The target is the bacterial phosphoribosylformylglycinamidine synthase subunit PurS.

Target sequence: MPQVVVDVVLKPEISDPQGQAVLGALGRLGHTQVTGVRQGKHFVLDVEGSLSRADLEQIAETLLANPVIEDVELHLPTD

Starting minibinder sequence: SVNRAIRLIDDYFKENDPEVHKYFLEEVRQYRDADDAGDAFGIIIALRRIRQLVEQFVMDPDARAELIRLVDEAIAQQ

Predicted starting complex, target first:
Amino acid sequence: MPQVVVDVVLKPEISDPQGQAVLGALGRLGHTQVTGVRQGKHFVLDVEGSLSRADLEQIAETLLANPVIEDVELHLPTD
Amino acid sequence: SVNRAIRLIDDYFKENDPEVHKYFLEEVRQYRDADDAGDAFGIIIALRRIRQLVEQFVMDPDARAELIRLVDEAIAQQ
Repeated sequence: MPQVVVDVVLKPEISDPQGQAVLGALGRLGHTQVTGVRQGKHFVLDVEGSLSRADLEQIAETLLANPVIEDVELHLPTD
Repeated sequence: SVNRAIRLIDDYFKENDPEVHKYFLEEVRQYRDADDAGDAFGIIIALRRIRQLVEQFVMDPDARAELIRLVDEAIAQQ
């Protein structure tokens, strides 16, 4: 079954407080070589039939992400 | 209801994260414009984006869980 992967991350200019909390915890545990943490969302869509890239972009930008604060990357099946 | 969810999230971000509060206010405006136009899809998009702001930017886990519950109830009533 074809799978479309959608990766959603905060734009670099947007502060990620959950990532900062993880970074702080890593420092307290002694892992000070880690200098940054940013988290994102990973969606796997099981698609029957076909959706155009434009349809997939609209799904991602409306339902999976907020394009004002997030960047989206689509990974379409190779077949 | 949506109004109660919006009020409590507004109070949280106004006090705790003024930068995110600006993004939240924009989504509230989008919700209100969609509601005025009878745009059911636009309402759901705006409420889901508000939910995302709560998920990502409310750091107190108890506050986050309660605010998510309120937004999910509002979405379910649409």

All structures and binding effects here are computed predictions, and experiments might show something different.

Q: What does F57W+R64M do to the starting binder? F57, on helix 3, rests against target L10, I14, P17 and I69, while R64, on helix 4, grazes target Q18.

A: The pair is predicted to impair binding, so the starting design remains the incumbent. The candidate cannot be placed reliably on the target. Tryptophan may be too bulky for this hydrophobic patch, though R64M could contribute.

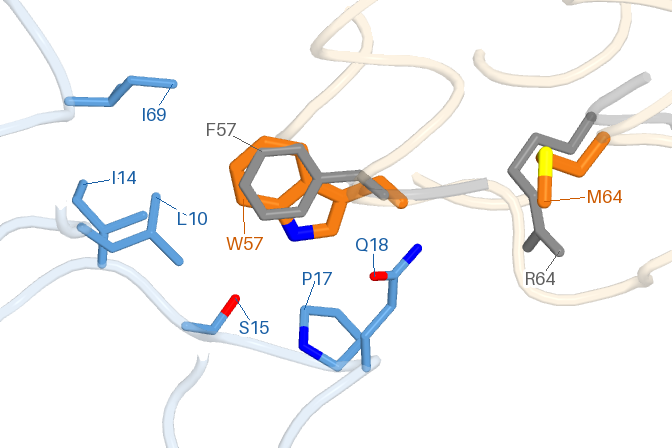
F57W+R64M near target L10, I14, P17, Q18 and I69, with old side chains gray, new ones orange and target residues blue. In every panel, a dashed line is a polar contact in that particular model; some don't hold up in repeat predictions, and the text doesn't count them.

Q: How does F41W+F57R fare? On binder helix 3, F41 lightly touches target T62 and L63, and F57 covers the patch around target I14.

A: Binding is predicted to be impaired, and no dependable arrangement emerges. Arginine's charge probably suits the nonpolar patch poorly, but its effect cannot be separated from that of F41W.

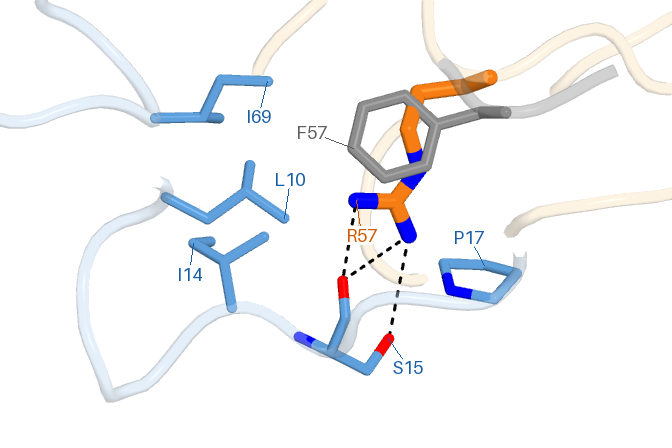
F57R beside target L10, I14, P17 and I69.

Q: What about Y23M+Q56G? Binder Y23, on helix 2, lies against target V68 and I69; Q56, on helix 3, skims target L10, P17, Q18 and E70.

A: This candidate is predicted to impair binding, with its placement uncertain. Glycine may loosen helix 3, and losing the tyrosine ring could also matter.

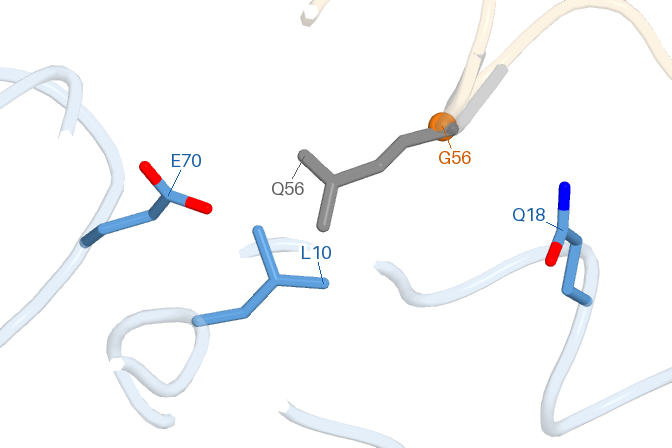
Q56G with target L10, Q18 and E70.

Q: What follows from E26K+Q56M? Binder E26, on helix 2, has no lasting target contact, and Q56 only brushes target L10, P17, Q18 and E70.

A: The pair is predicted to improve binding, and both mutations enter the incumbent. M56 settles against target L10, and K26 grazes target V68. Binder R49 and L53 gain packing with target P67 and I69, respectively, and binder Q52 gains a hydrogen bond to target N66, while the backbone of binder E55 loses its bond to target Q18. Methionine plausibly suits the nonpolar surface better than glutamine, although the charge reversal may help too.

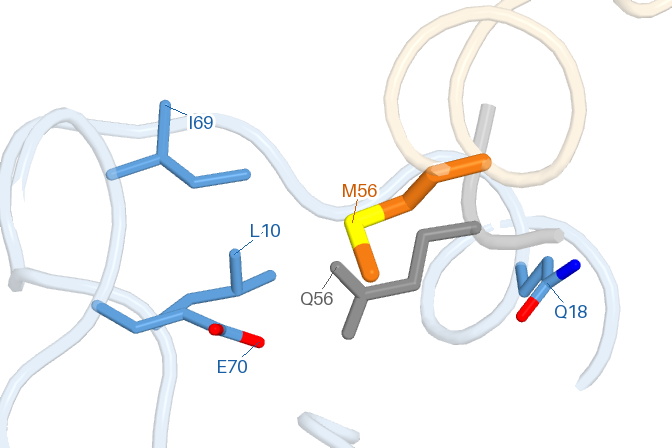
Q56M among target L10, Q18, I69 and E70.

Q: What does M56L do, given that binder M56 nestles against target L10?

A: It is predicted to impair binding, so methionine stays. L56 makes only glancing contacts with target L10, P17, Q18, Q39 and I69, although binder E55 regains its backbone bond to target Q18. Hydrophobicity alone seems insufficient: branched leucine may lack methionine's reach and flexibility.

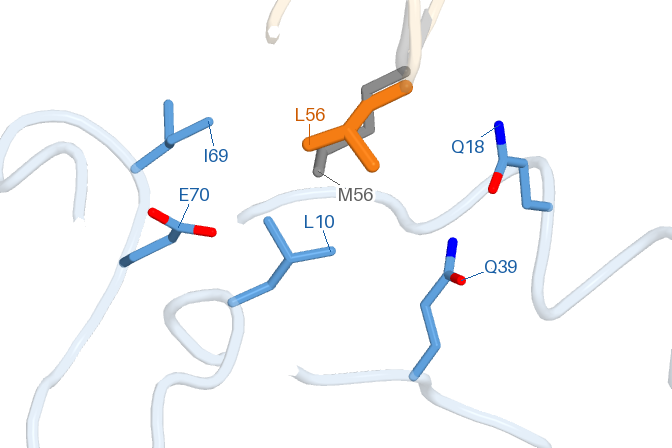
M56L among target L10, Q18, Q39 and I69.

Q: How does E27Y+I45Y+R49A+Q52H compare? Binder E27, on helix 2, hydrogen-bonds to target N66. On helix 3, I45 grazes target T62 and L63, R49 bonds to the target's E61 backbone and lies along N66 and P67, and Q52 bonds to target N66 and E70.

A: These mutations are predicted to impair binding severely, leaving no trustworthy pose. Disrupting so much of the polar network around target N66 is a likely cause.

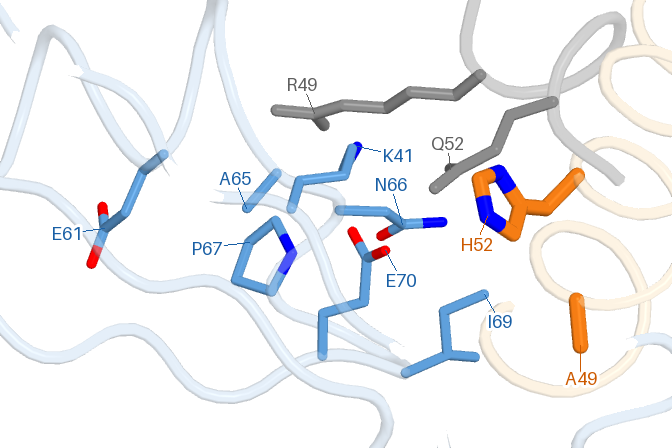
R49A+Q52H near target E61, N66, P67 and E70.

Q: What happens with F41N+R48Y on helix 3? In the incumbent, F41 leans on target L63, which binder R48 only just reaches.

A: Binding is predicted to be greatly impaired, and the candidate's position is unresolved. Small, polar asparagine may give up useful hydrophobic cover, or tyrosine may fit poorly.

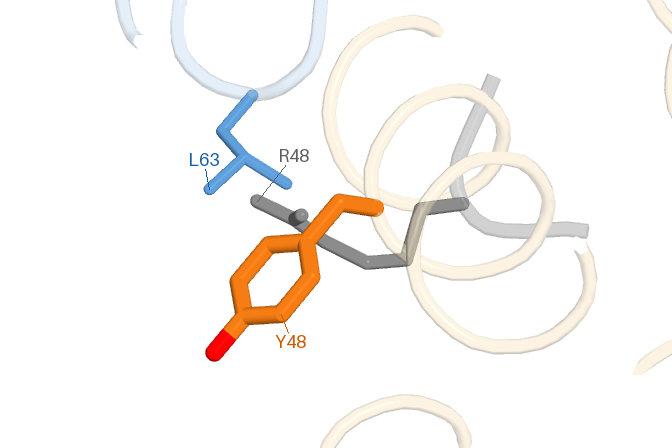
R48Y beside target L63.

Q: And F41Y+M59S? Binder F41 meets target L63, while M59, in the loop after helix 3, meets target P17.

A: Predicted binding is about unchanged, and the incumbent stays. Y41 touches target L63 lightly, S59 has no stable contact, and binder E27 gains packing against target V68. This suggests that the loop contact is dispensable and another aromatic ring is tolerable at 41.

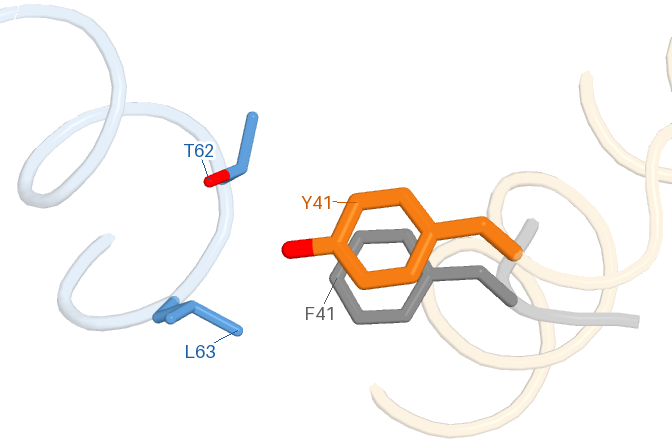
F41Y beside target T62 and L63.

Q: What does E27K+R49I do? Binder E27 hydrogen-bonds to target N66, and R49 engages the target's E61 backbone, N66 and P67.

A: The pair is predicted to impair binding sharply, with no reliable complex. Isoleucine's side chain cannot donate arginine's hydrogen bond, which may explain part of the loss.

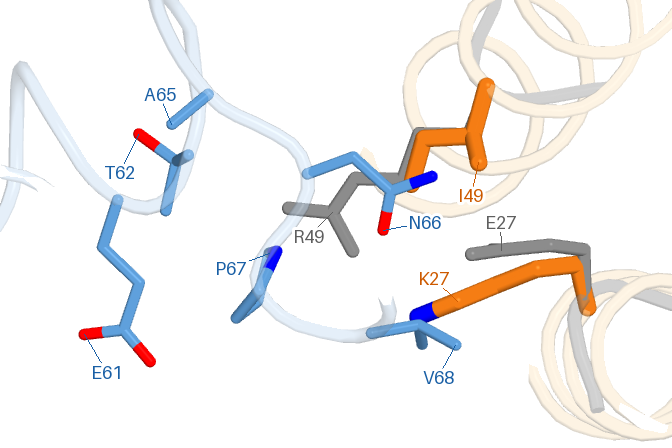
E27K+R49I overlaid on the earlier design's pose, near target E61, N66, P67 and V68.

Q: What comes of K26R+E27A+R48K+R49Q? Binder K26 and R48 skim target V68 and L63, respectively. E27 bonds to target N66, and R49 spans target E61, N66 and P67.

A: This combination is predicted to impair binding. R26 and A27 graze target V68, K48 lacks a steady partner, and binder M56 gains contact with target I69. Q49 lies against target N66 and bonds to it through the binder backbone, but the links to target E61 and P67 are gone. Glutamine may be too short to replace arginine, though no mutation is isolated.

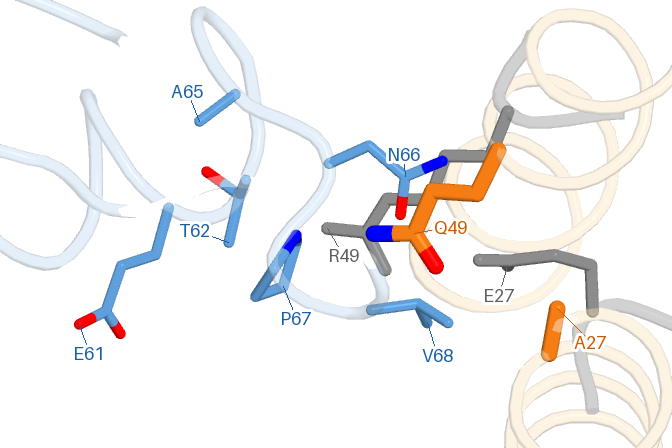
E27A+R49Q near target E61, N66, P67 and V68.

Q: How does helix 3 take L53F+F57N? Binder L53 sits against target I69, and F57 against target I14 and P17.

A: Binding is predicted to be heavily impaired, and the new contacts cannot be assigned. Extra bulk at 53 and a small polar group at 57 could each spoil the hydrophobic fit.

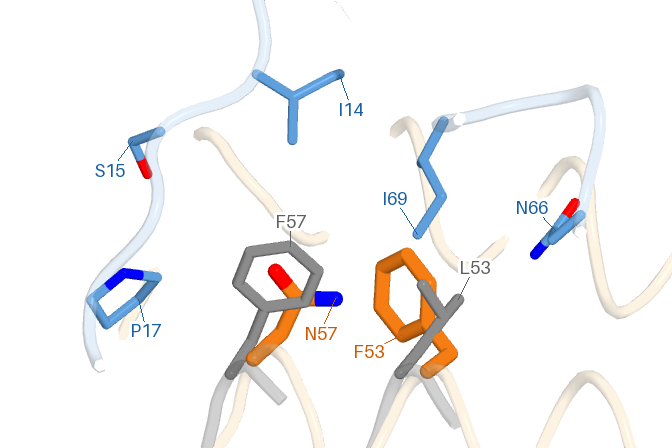
L53F+F57N overlaid on the earlier design's pose, near target I14, P17 and I69.

Q: What about E27W+E55R? Binder E27 bonds to target N66, while E55, on helix 3, brushes target Q18.

A: Together they are predicted to impair binding greatly, leaving the pose in doubt. Crowding by tryptophan and the charge reversal at 55 are both possible causes.

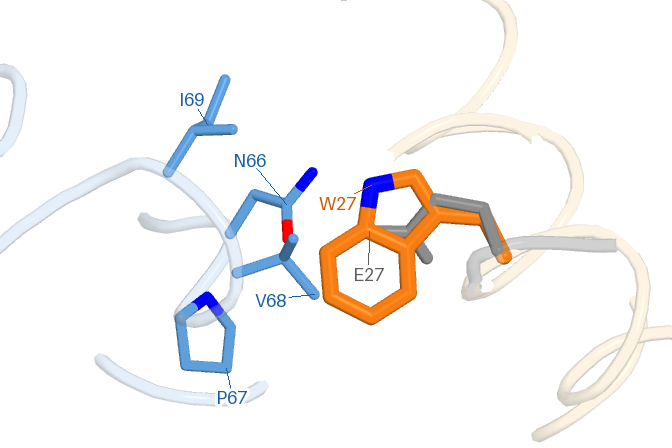
E27W overlaid on the earlier design's pose, beside target N66, P67, V68 and I69.

Q: What is the effect of E27D+F57V, which shortens the binder side chains that reach target N66 and target I14 and P17, respectively?

A: The candidate is predicted to impair binding severely and has no dependable placement. Charge and hydrophobic character are preserved, so lost reach or a lower tendency to form a helix may be responsible.

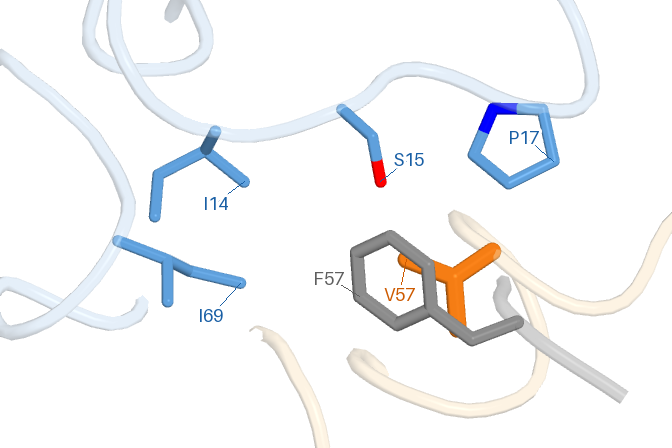
F57V beside target I14, P17 and I69.

Q: What does E55D do alone, where binder E55 makes faint contact with target Q18?

A: It is predicted to leave binding essentially unchanged and is not adopted. D55 touches target Q18 just as faintly, so side-chain length probably matters little here.

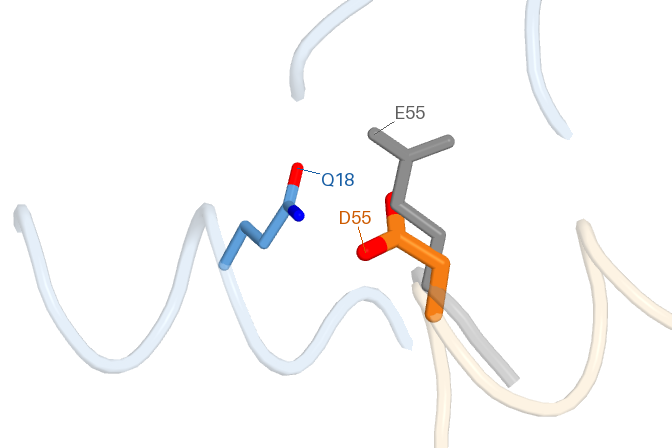
E55D beside target Q18.

Q: How does R7E+Y23H+E27L+Q52D fare? Binder R7, on helix 1, has no persistent target contact. Y23 covers target I14, V68 and I69, E27 bonds to target N66, and Q52 to target N66 and E70.

A: Binding is predicted to be strongly impaired, with no credible pose. Aspartate at 52 may repel target E70, and histidine may be too polar at 23, but the effects are entangled.

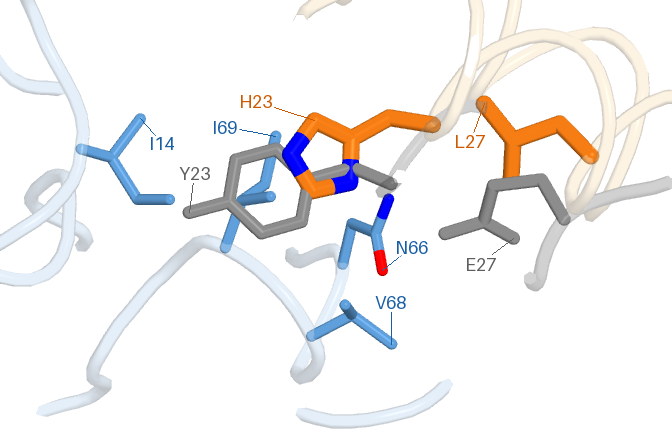
Y23H+E27L near target I14, N66, V68 and I69.

Q: What happens with E27M alone, replacing the binder glutamate that hydrogen-bonds to target N66?

A: It is predicted to improve binding and joins the incumbent. M27 gives up the bond and rests against target V68. Covering that valine is apparently worth more, perhaps because binder Q52 already bonds to target N66. The earlier losses involving position 27 therefore do not show that glutamate is needed.

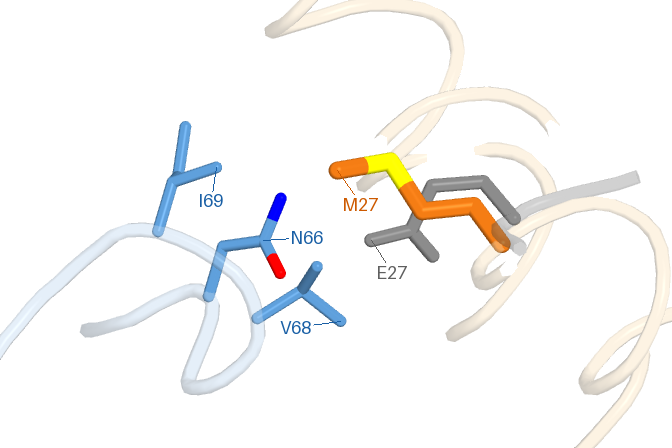
E27M beside target N66, V68 and I69.

Q: What follows from V2A+Y23L+D35R+R64K? Binder Y23 contacts target I14, V68 and I69. Binder V2, D35 and R64, on helices 1, 2 and 4, have no steady target partners.

A: This set is predicted to improve binding, and the candidate becomes the incumbent. L23 fits against target I14 and I69, while the other new residues remain unengaged. Binder M56 gains packing with target I69 as binder L53 loses it, and binder F57 loses target I14. Smaller leucine may let the patch repack more favorably, but the contacts do not clearly explain the gain, and the other mutations may contribute.

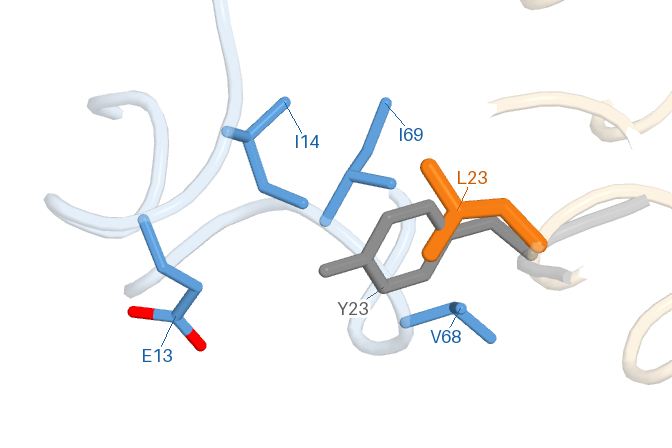
Y23L beside target I14, V68 and I69.

Q: What does R49M+L53Q do? Binder R49 bonds to the target's E61 backbone and lies along N66 and P67; L53 now only grazes target I69.

A: The pair is predicted to impair binding greatly. M49 contacts target N66, P67 and V68, with its backbone bonded to N66, and Q53 still grazes target I69. Binder L23 gains target V68, while binder M56 loses target I69. Added packing seemingly cannot replace the bond to target E61, though polar Q53 may also disturb the hydrophobic patch.

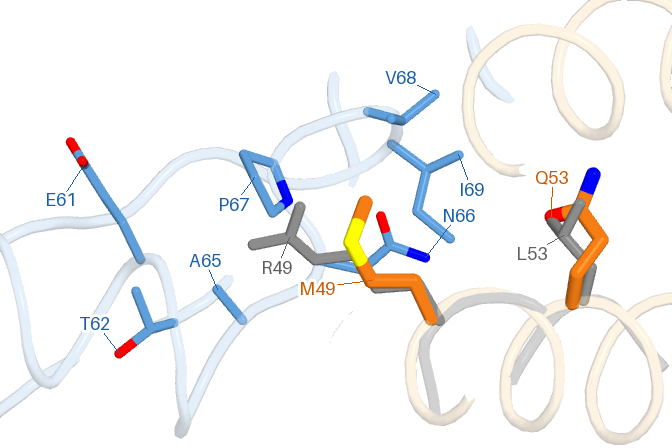
R49M+L53Q near target E61, N66, P67, V68 and I69.

Q: How does R49W+Q52L+M56S+F57Q compare? Along binder helix 3, R49 engages target E61, N66 and P67, Q52 bonds to target N66 and E70, M56 meets target L10 and I69, and F57 meets target P17.

A: It is predicted to impair binding severely, and no reliable pose emerges. Making hydrogen-bonding positions hydrophobic and hydrophobic positions polar probably mismatches both parts of the site.

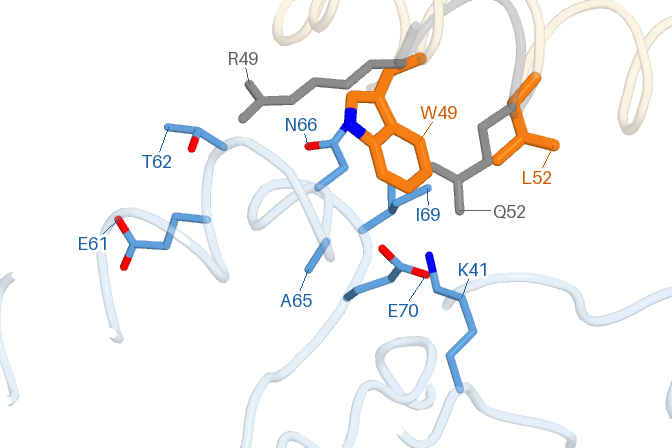
R49W+Q52L near target K41, E61, N66 and E70.

The best design overall carries V2A+Y23L+E26K+E27M+D35R+Q56M+R64K. Together these mutations are predicted to improve binding greatly over the start, with a confidently modelled interface.

Final sequence: SANRAIRLIDDYFKENDPEVHKLFLKMVRQYRDARDAGDAFGIIIALRRIRQLVEMFVMDPDAKAELIRLVDEAIAQQ

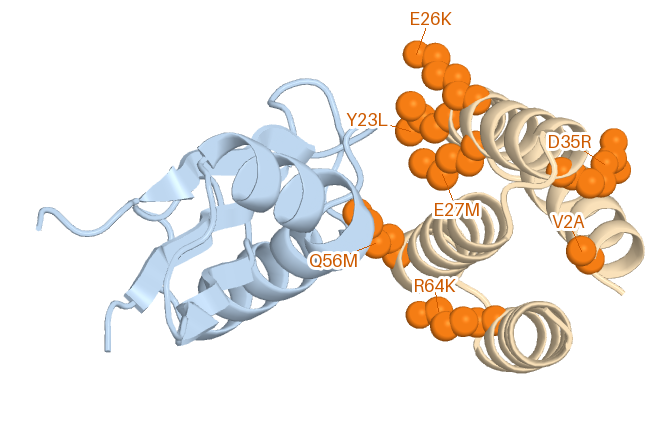
The final complex, with the target pale blue, the binder pale orange and side chains that differ from the start as orange spheres.

The predictions favor a binder that combines hydrophobic cover with well-placed hydrogen bonds. On helix 3, they favor arginine at 49, long enough to reach the target's E61 backbone while lying along N66 and P67, and neutral, polar glutamine at 52, bridging target N66 and E70. They also favor keeping phenylalanine at 57 against target P17 and an aromatic ring at 41 by target L63, with binder I45 nearby on target T62. All of these preferences are inferred from combined mutations.

The clearest evidence supports long, flexible, nonpolar side chains at binder positions 27 and 56: methionine is preferred to glutamate against target V68, and to leucine by target L10. Binder L23 adds cover over target I14 and I69, and binder K26 flanks target V68, though neither is tested alone. Binder positions 55 and 59 appear more tolerant. The predictions argue against replacing binder R49 or Q52, putting polar groups at 53 or 57, changing the size of the ring at 57, or shortening the side chain at 56.